Single changes to a nanobody against an archaeal PIN domain protein

The surface that this nanobody covers on its target, a PIN domain-containing protein from Archaea, is assembled from an N-terminal loop, a strand, parts of several helices and the loops beside them. It offers hydrophobic side chains, exposed backbone and charges of both signs.

Target sequence: MTLTLRIAVDSSVIVKWFKKGEEFEEEALKFRDDVFSGSINAVISEWVYLEVVRGLVKIGLQENMIDRAYDTLKEAAYLGFIEVIPVSNLLDEAKKLEIRLRLYASDAVNLATALKNSINMLSEDRHLHRKSVGDYLVKRGLRVFRLKDLYKTR

Starting nanobody (VHH): QVQLVETGGGLVQAGGSLRLSCAASGNIYFIIEMGWYRQAPGKQRELVAAILSDGDTVYADSVQGRFTISRDNAKNAVYLQMNSLTPEDTAVYFCNAILWERGPRPTAYDYWGQGTQVTVSS

Predicted complex (target, then binder):
């Protein structure tokens, strides 16, 4: 049985679509292109919208440019290139993850996206690459990947 | 148009060894990861071992030190050497590959084999 790769993604990756000079920017832009072409099915929590906005505010981007980034993500979701999971649907799982793995709430919500859908996670956030997180996912047949894992030999 | 072909399952006495093989063939551009999962009766499918394109490996705690995953990049094959088998290792073992297919617009896929039975008797 074969399906196009579905992978949960957090803001640590998505923000790189809009920020210049970030580590792994080239790989993140390749990932963006693959999402918009339908070559990969990205799944995000609804919270990622606001996390991306925060990331762009922190680097001083003008409001009009932040609005365009936000609108790009919303349109991608509307057109079906990105699947968005409401935070309300993730709360019970996120609570469990926050308690068991001592995660910040936003990390728990983002990780809950992967677990609730039984899909792998793509993240550049060091907190999601801790051994305890990896071990928790491995027991459930899941992994956390970095951008370099998807595009390493290119 | 990728196919995963699993071999090497069977019946073995406790304490014995088996070697599973899985070869991916077809329209492959790049393999991100290959691995083995297992499902015992009445249990959820669990990861046994996986190997990334750079050779990094992951093992379930229950098999650490007893099982070894390896790959042959030229053959797009992954192998699971299973030593010191116990009846608790009895399960259907599935090959899994996450990979990019060739094409004018390559697409990433999650492929699963049909499974091979491993039975460990006392």
């Amino acid at each position: 049985m074969t399906l196009t790769l579905r992978i949960a993604v957090d803001s640590s990756v998505i923000v790189k679509w809009f920020k210049k000079g970030e580590e792994f920017e080239e790989e993140a832009l390749k990932f963006r292109d693959d999402v918009f072409s339908g070559s990969i099915n990205a799944v995000i929590s609804e919270w990622v919208y606001l996390e991306v906005v925060r990331g762009l505010v922190k680097i001083g981007l003008q409001e009009n440019m932040i609005d365009r980034a936000y609108d790009t993500l919303k349109e991608a979701a509307y057109l079906g290139f990105i699947e968005v999971i409401p935070v309300s649907n993730l709360l019970d799982e996120a609570k469990k993850l926050e308690i068991r793995l001592r995660l910040y709430a936003s990390d728990a919500v983002n990780l809950a996206t992967a677990l609730k859908n039984s899909i792998n996670m793509l993240s550049e956030d060091r907190h999601l690459h801790r051994k305890s997180v990896g071990d928790y996912l491995v027991k459930r047949g899941l992994r956390v990947f970095r951008l370099k894992d998807l595009y390493k030999t290119r | 148009q990728v196919q995963l072909v699993e071999t090497g399952g069977g019946l073995v006495q406790a304490g014995g060894s088996l070697r599973l093989s899985c070869a991916a063939s077809g329209n492959i551009y790049f393999i991100i990861e290959m691995g083995w999962y297992r499902q015992a009766p009445g249990k959820q499918r669990e990861l046994v071992a996986a190997i990334l394109s750079d050779g990094d490996t992951v093992y379930a705690d229950s098999v650490q030190g007893r099982f070894t995953i390896s790959r042959d990049n030229a053959k797009n094959a992954v192998y699971l050497q299973m030593n010191s088998l116990t009846p608790e290792d009895t399960a259907v073992y599935f090959c899994n590959a996450i990979l990019w297919e060739r094409g004018p617009r390559p697409t990433a896929y999650d492929y699963w084999g049909q499974g091979t039975q491993v039975t460990v008797s006392s």

Residues are numbered sequentially along each chain, not by an antibody scheme. At the start, the binder's CDR3 runs along target T2 to L5 and reaches D34, S37, S39 and I40. CDR1, CDR2 and part of the framework meet target V138, G141, R143, F145 and L150. Every structure and binding effect here is computed rather than measured, and may be mistaken. Each variant makes one change to the incumbent, the best design so far.

Variant 1. Problem: Does Y111F strengthen or weaken the complex with the target? Solution: It is predicted to weaken it greatly. Binder Y111, in CDR3, rests against target T2, and with phenylalanine the nanobody has no reliable placement. Only a hydroxyl is removed, and it makes no identified hydrogen bond to the target, so the contacts do not explain so large an effect. The starting design stays.

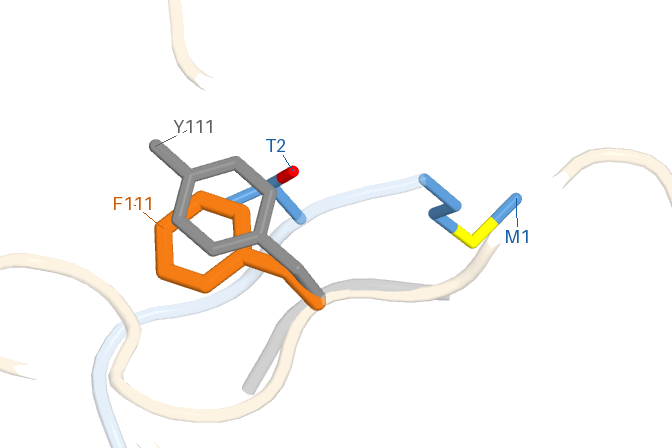
Y111F near target M1 and T2, with the old side chain in gray, the new one in orange and target residues in blue. Each close-up shows one of several predicted models, with close polar atoms joined by dashes; the description keeps to bonds found in a majority of the models.

Variant 2. Problem: A quick check on F30R: gain, loss or wash? Solution: A large predicted loss. Binder F30, in CDR1, only grazes target D149 and L150. Arginine might seem a natural partner for that aspartate, yet the modelled complex becomes uncertain. Perhaps the phenyl ring supports the loop in a way that a flexible, charged side chain cannot. F30 is kept.

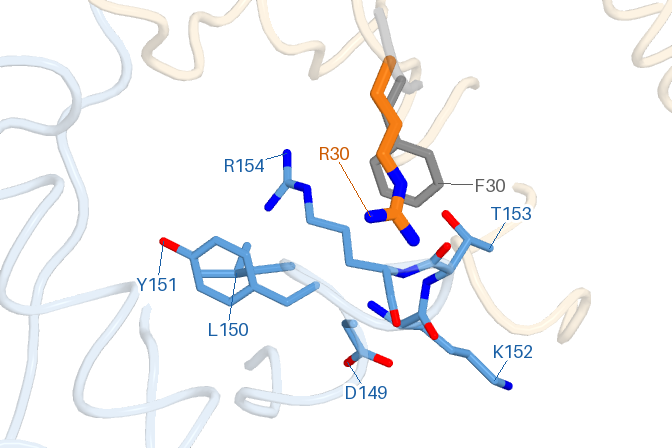
F30R beside the target stretch from D149 to R154.

Variant 3. Problem: How does Y29N look for binding? Solution: Poor; predicted binding deteriorates sharply. Binder Y29, also in CDR1, has no lasting contact with the target, but asparagine leaves no dependable binding mode. With no lost contact to blame, an effect on the shape of CDR1 is only a guess. The change is dropped.

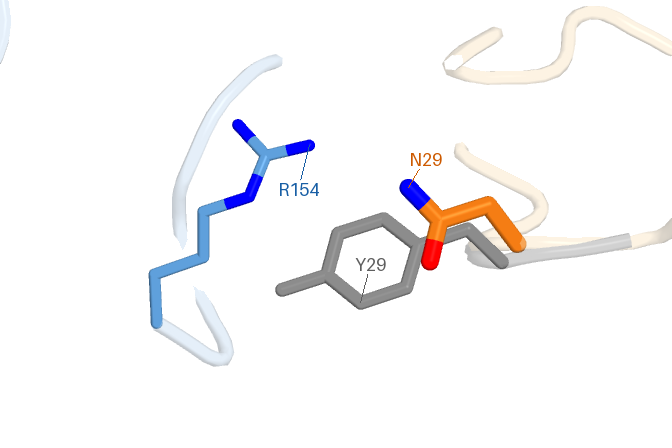
Y29N, shown with target R154.

Variant 4. Problem: Is the Y29K variant worse at binding than the incumbent? Solution: Yes, it is predicted to be far worse. Lysine, like asparagine, leaves the docking unresolved, although the tyrosine has no steady target partner. Since a long charged residue and a short neutral one fare alike, the ring may matter within the binder itself. Y29 stays.

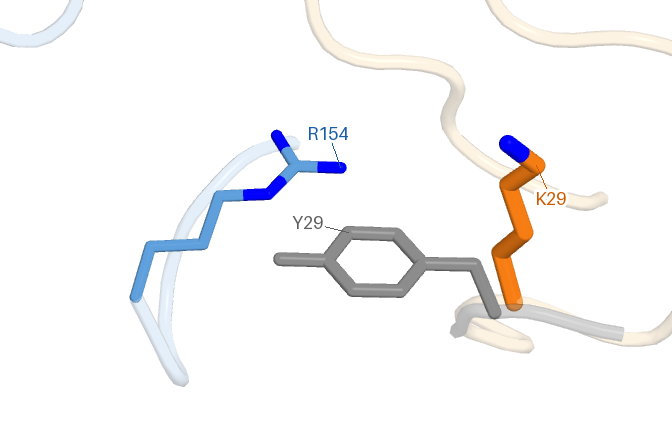
Y29K, shown with target R154.

Variant 5. Problem: What is the expected binding outcome of W100F? Solution: Probably much diminished binding. Binder W100, in CDR3, lies against target D34, I40 and Y151 and hydrogen bonds to the backbone of L150. Phenylalanine is smaller and lacks the indole NH, and no convincing complex emerges. Lost coverage, the lost donor or both could be responsible. W100 is retained.

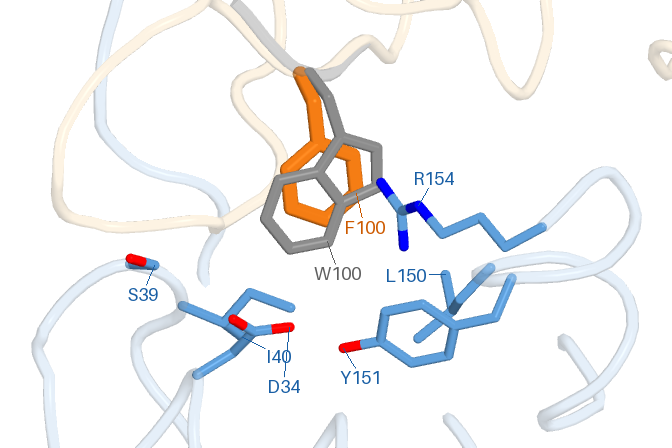
W100F among target D34, S39, I40, L150 and Y151.

Variant 6. Problem: True or false: I98L would boost the binder's affinity for the target. Solution: False; predicted affinity falls steeply. Binder I98, in CDR3, touches the hydrophobic pair of target L5 and F145. Leucine has the same size but branches one carbon farther out, and the binder's position becomes doubtful. This suggests that shape matters here as well as hydrophobicity. The starting design remains the incumbent.

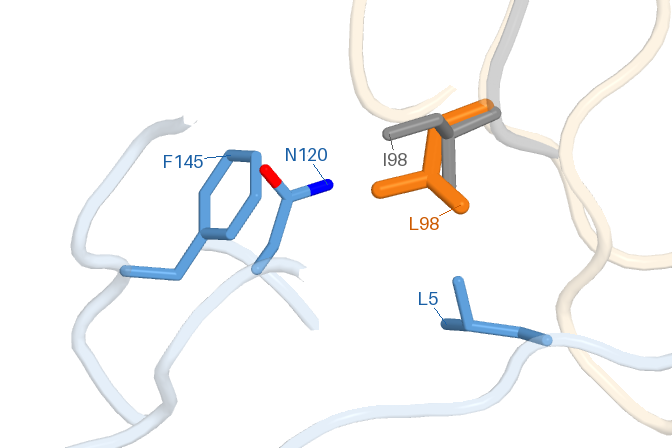
I98L with target L5, N120 and F145.

Variant 7. Problem: Does E101Q strengthen or weaken the complex? Solution: It is predicted to strengthen it. Neither glutamate nor glutamine at this CDR3 position keeps steady contact with the target. Elsewhere, binder L52 now meets target D149, and binder D54 comes near that same aspartate, like charge to like. Removing a negative charge may ease the approach to the target's acidic residues, though the contacts give no direct explanation. E101Q is carried forward.

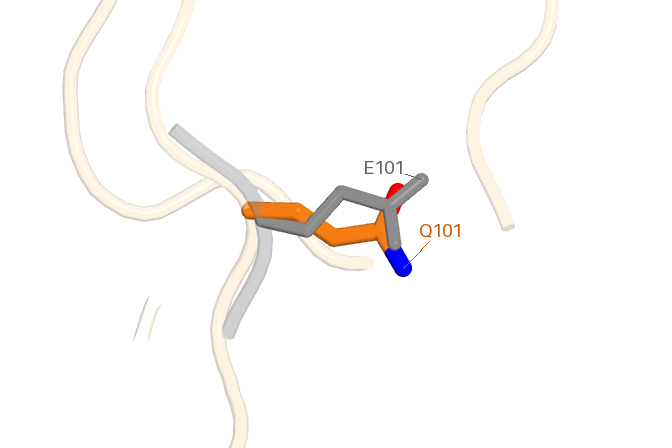
E101Q, with no target residue near enough to be drawn.

Variant 8. Problem: Is F30N a gain, a loss or a wash? Solution: A heavy loss in the prediction. In the new incumbent, binder F30 leans on target K152. A phenyl ring can cover the hydrocarbon part of a lysine, which a small amide probably does poorly, and with asparagine the binder finds no settled position. The E101Q design stays.

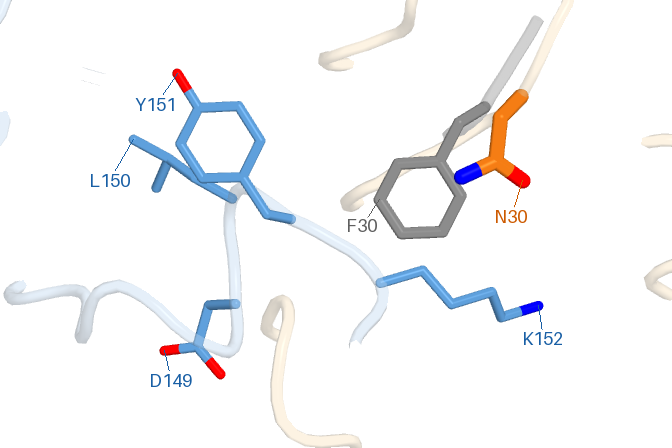
F30N beside target D149, L150, Y151 and K152.

Variant 9. Problem: How does F30Y look for binding? Solution: Poor; modelled binding deteriorates badly. Tyrosine preserves the ring that meets target K152, yet the complex is again uncertain. Arginine, asparagine and tyrosine all add polarity, so this position seems to prefer a wholly nonpolar side chain. F30 remains.

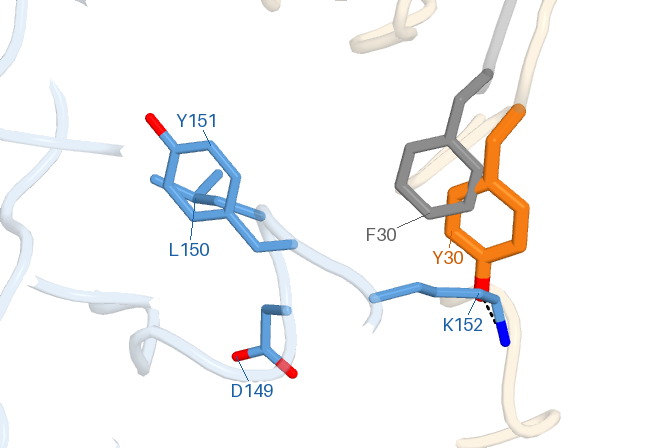
F30Y beside target D149, L150, Y151 and K152.

Variant 10. Problem: Is the L52T variant worse at binding than the incumbent? Solution: No, it is predicted to be better. Binder L52, in CDR2, sits against target F145 and D149, whereas threonine merely brushes R143. Binder D56 gains a salt bridge to target K148 while also nearing the like-charged D149, and binder D110 loses its backbone hydrogen bond with target L3. The smaller, more polar residue may let CDR2 settle where the salt bridge outweighs those costs. The incumbent becomes L52T/E101Q.

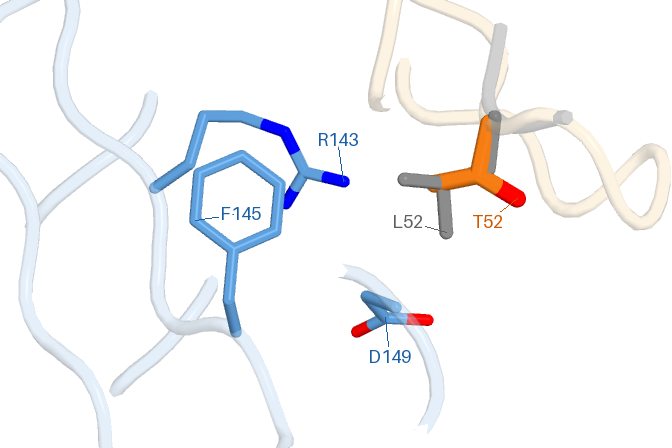
L52T with target R143, F145 and D149.

Variant 11. Problem: What binding outcome is expected from A108S? Solution: Greatly diminished binding is expected. Binder A108, in CDR3, forms backbone-to-backbone hydrogen bonds with target L5 and S39, with its methyl against L5 and I40. Serine yields no trustworthy arrangement. An added hydroxyl in this close, nonpolar spot plausibly disturbs the backbone pairing. Alanine is kept.

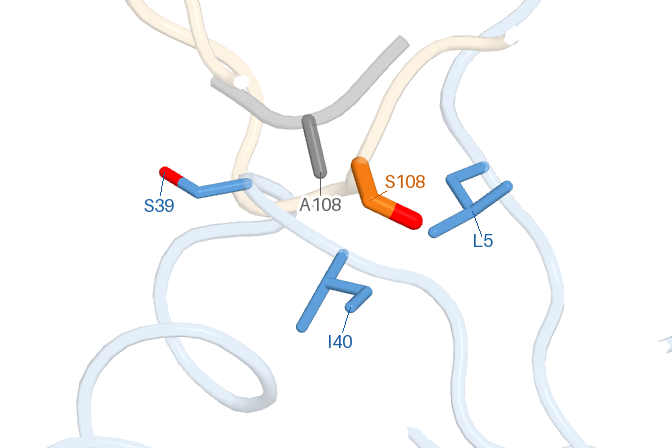
A108S with target L5, S39 and I40.

Variant 12. Problem: True or false: T107S would raise affinity. Solution: False; computed affinity stays about level. Binder T107, in CDR3, contacts target S39, and serine does the same. Threonine's extra methyl appears to contribute little, and the incumbent is unchanged.

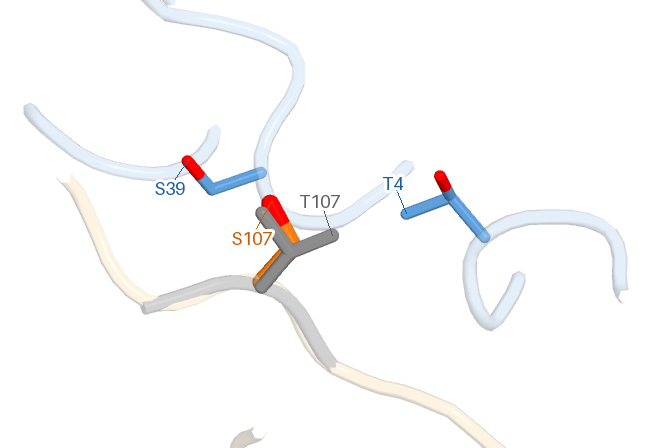
T107S with target T4 and S39.

Variant 13. Problem: Does D110T strengthen or weaken the complex? Solution: It weakens the modelled complex severely. Binder D110, in CDR3, now only skims target T2, L3 and L5, yet with threonine the binder cannot be placed reliably. Such light contacts do not account for this. Losing the charge or adding a branch next to the backbone might alter the loop. The change is not kept.

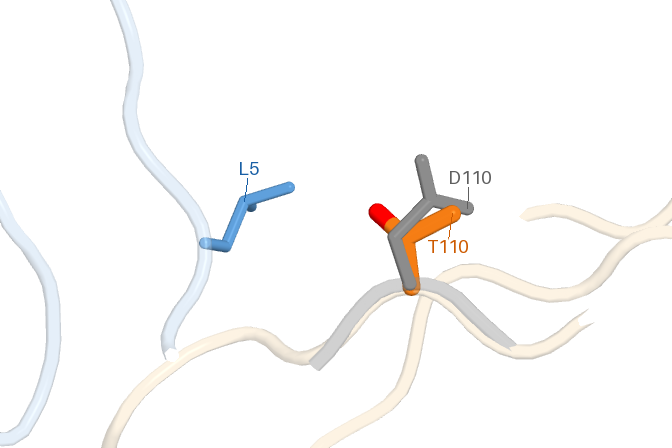
D110T near target L5.

Variant 14. Problem: A quick check on W100L: gain, loss or wash? Solution: A large computed loss. Binder W100 here spans target D34, S39, I40 and Y151 and still bonds to the L150 backbone, while leucine gives no well-defined complex. Together with W100F, this suggests that the site needs the breadth of the indole, its NH or both. Tryptophan stays.

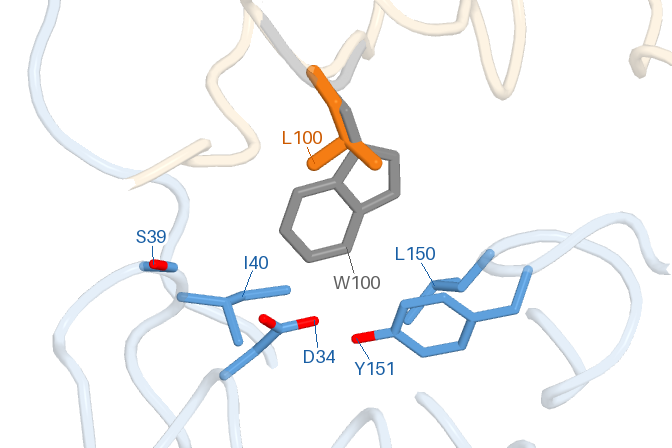
W100L among target D34, S39, I40, L150 and Y151.

Variant 15. Problem: How does I98T look for binding? Solution: Poor; predicted binding is far weaker. Threonine keeps isoleucine's contact with target L5 but loses F145. Binder R105 also stops resting on target S37, and binder D56 moves away from target D149. Threonine branches like isoleucine but is shorter and polar, so with I98L in mind, both shape and nonpolar reach seem necessary. I98 is retained.

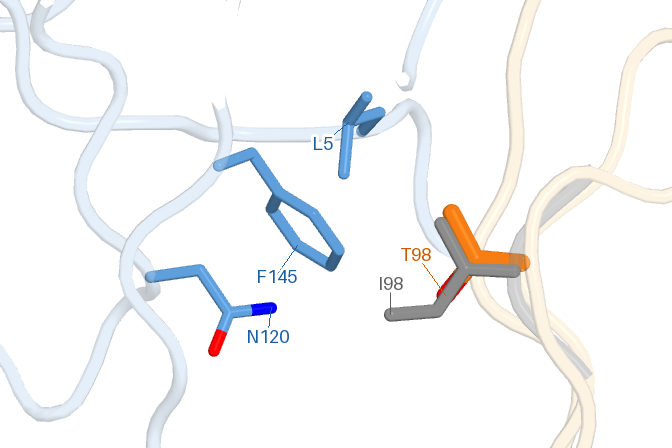
I98T with target L5, N120 and F145.

Variant 16. Problem: Does the D110E variant bind worse than the incumbent? Solution: No, its predicted binding is better. Aspartate lightly touches target T2, L3 and L5, and glutamate just T2 and L5. The only new feature is binder framework D61 approaching target D135, a pairing of like charges that cannot explain a gain. The contrast with D110T suggests that an acidic side chain suits this position. The incumbent becomes L52T/E101Q/D110E.

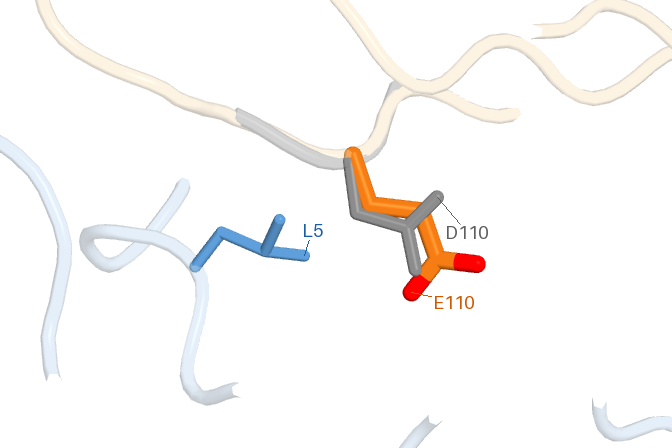
D110E near target L5.

Variant 17. Problem: What is the expected binding outcome of A108G? Solution: Probably unchanged binding. Glycine gives up alanine's packing against target L5 and I40 but preserves the backbone hydrogen bonds with L5 and S39. Set beside A108S, this implies that the backbone does the main work, and that removing the methyl is easier to tolerate than adding a hydroxyl. The incumbent keeps alanine.

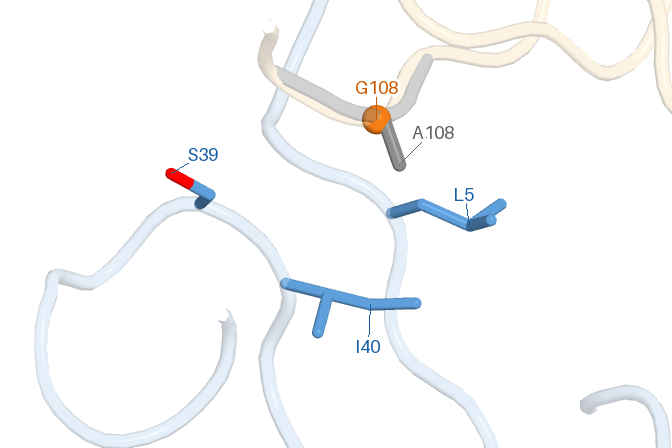
A108G with target L5, S39 and I40.

Variant 18. Problem: True or false: I32H would boost affinity for the target. Solution: False; predicted affinity drops a long way. Binder I32, in CDR1, nestles against target F145 and L150, and histidine leaves the binding mode in doubt. A flat, polar ring probably fits these hydrophobic neighbours poorly. I32 stays.

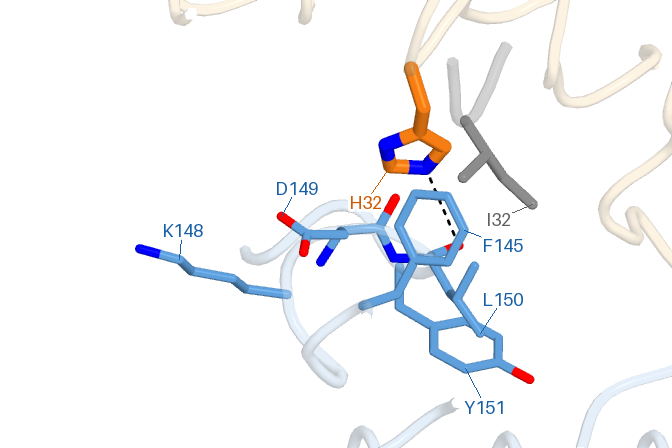
I32H with target F145 and the stretch from K148 to Y151.

The best design overall is L52T/E101Q/D110E, which has a confidently modelled interface and is predicted to bind far better than the starting nanobody.

Final sequence: QVQLVETGGGLVQAGGSLRLSCAASGNIYFIIEMGWYRQAPGKQRELVAAITSDGDTVYADSVQGRFTISRDNAKNAVYLQMNSLTPEDTAVYFCNAILWQRGPRPTAYEYWGQGTQVTVSS

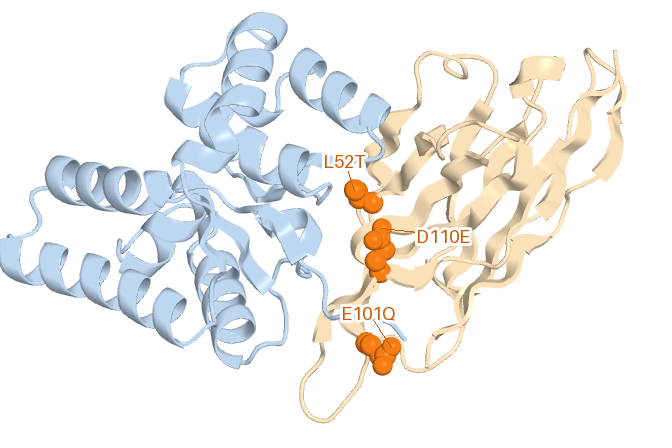
The whole final complex, with the target in pale blue, the binder in pale orange and the side chains changed by L52T/E101Q/D110E as orange spheres.

What, then, does this target want from a binder? The predictions favor a closely fitted hydrophobic centre, with isoleucines at binder positions 32 and 98 against target L5, F145 and L150, and tryptophan at 100 to cover I40 and Y151 and bond to the L150 backbone. They favor alanine or glycine at 108, where the binder's backbone pairs with target L5 and S39, and accept threonine or serine at 107. Around this centre, the final model has salt bridges from binder E33 to target R143, binder D54 and D56 to target K148, and binder R105 to target D34, although no variant tests them directly.

The predicted gains come from residues that end up with little or no target contact: threonine at 52, neutral glutamine at 101 and glutamate at 110. Light contact does not make a position free to change, however, since the predictions also favor keeping binder Y29, F30, Y111 and an acid at 110. They argue against added polarity at 30, 32, 98 or 108, a differently branched side chain at 98, and a smaller one at 100.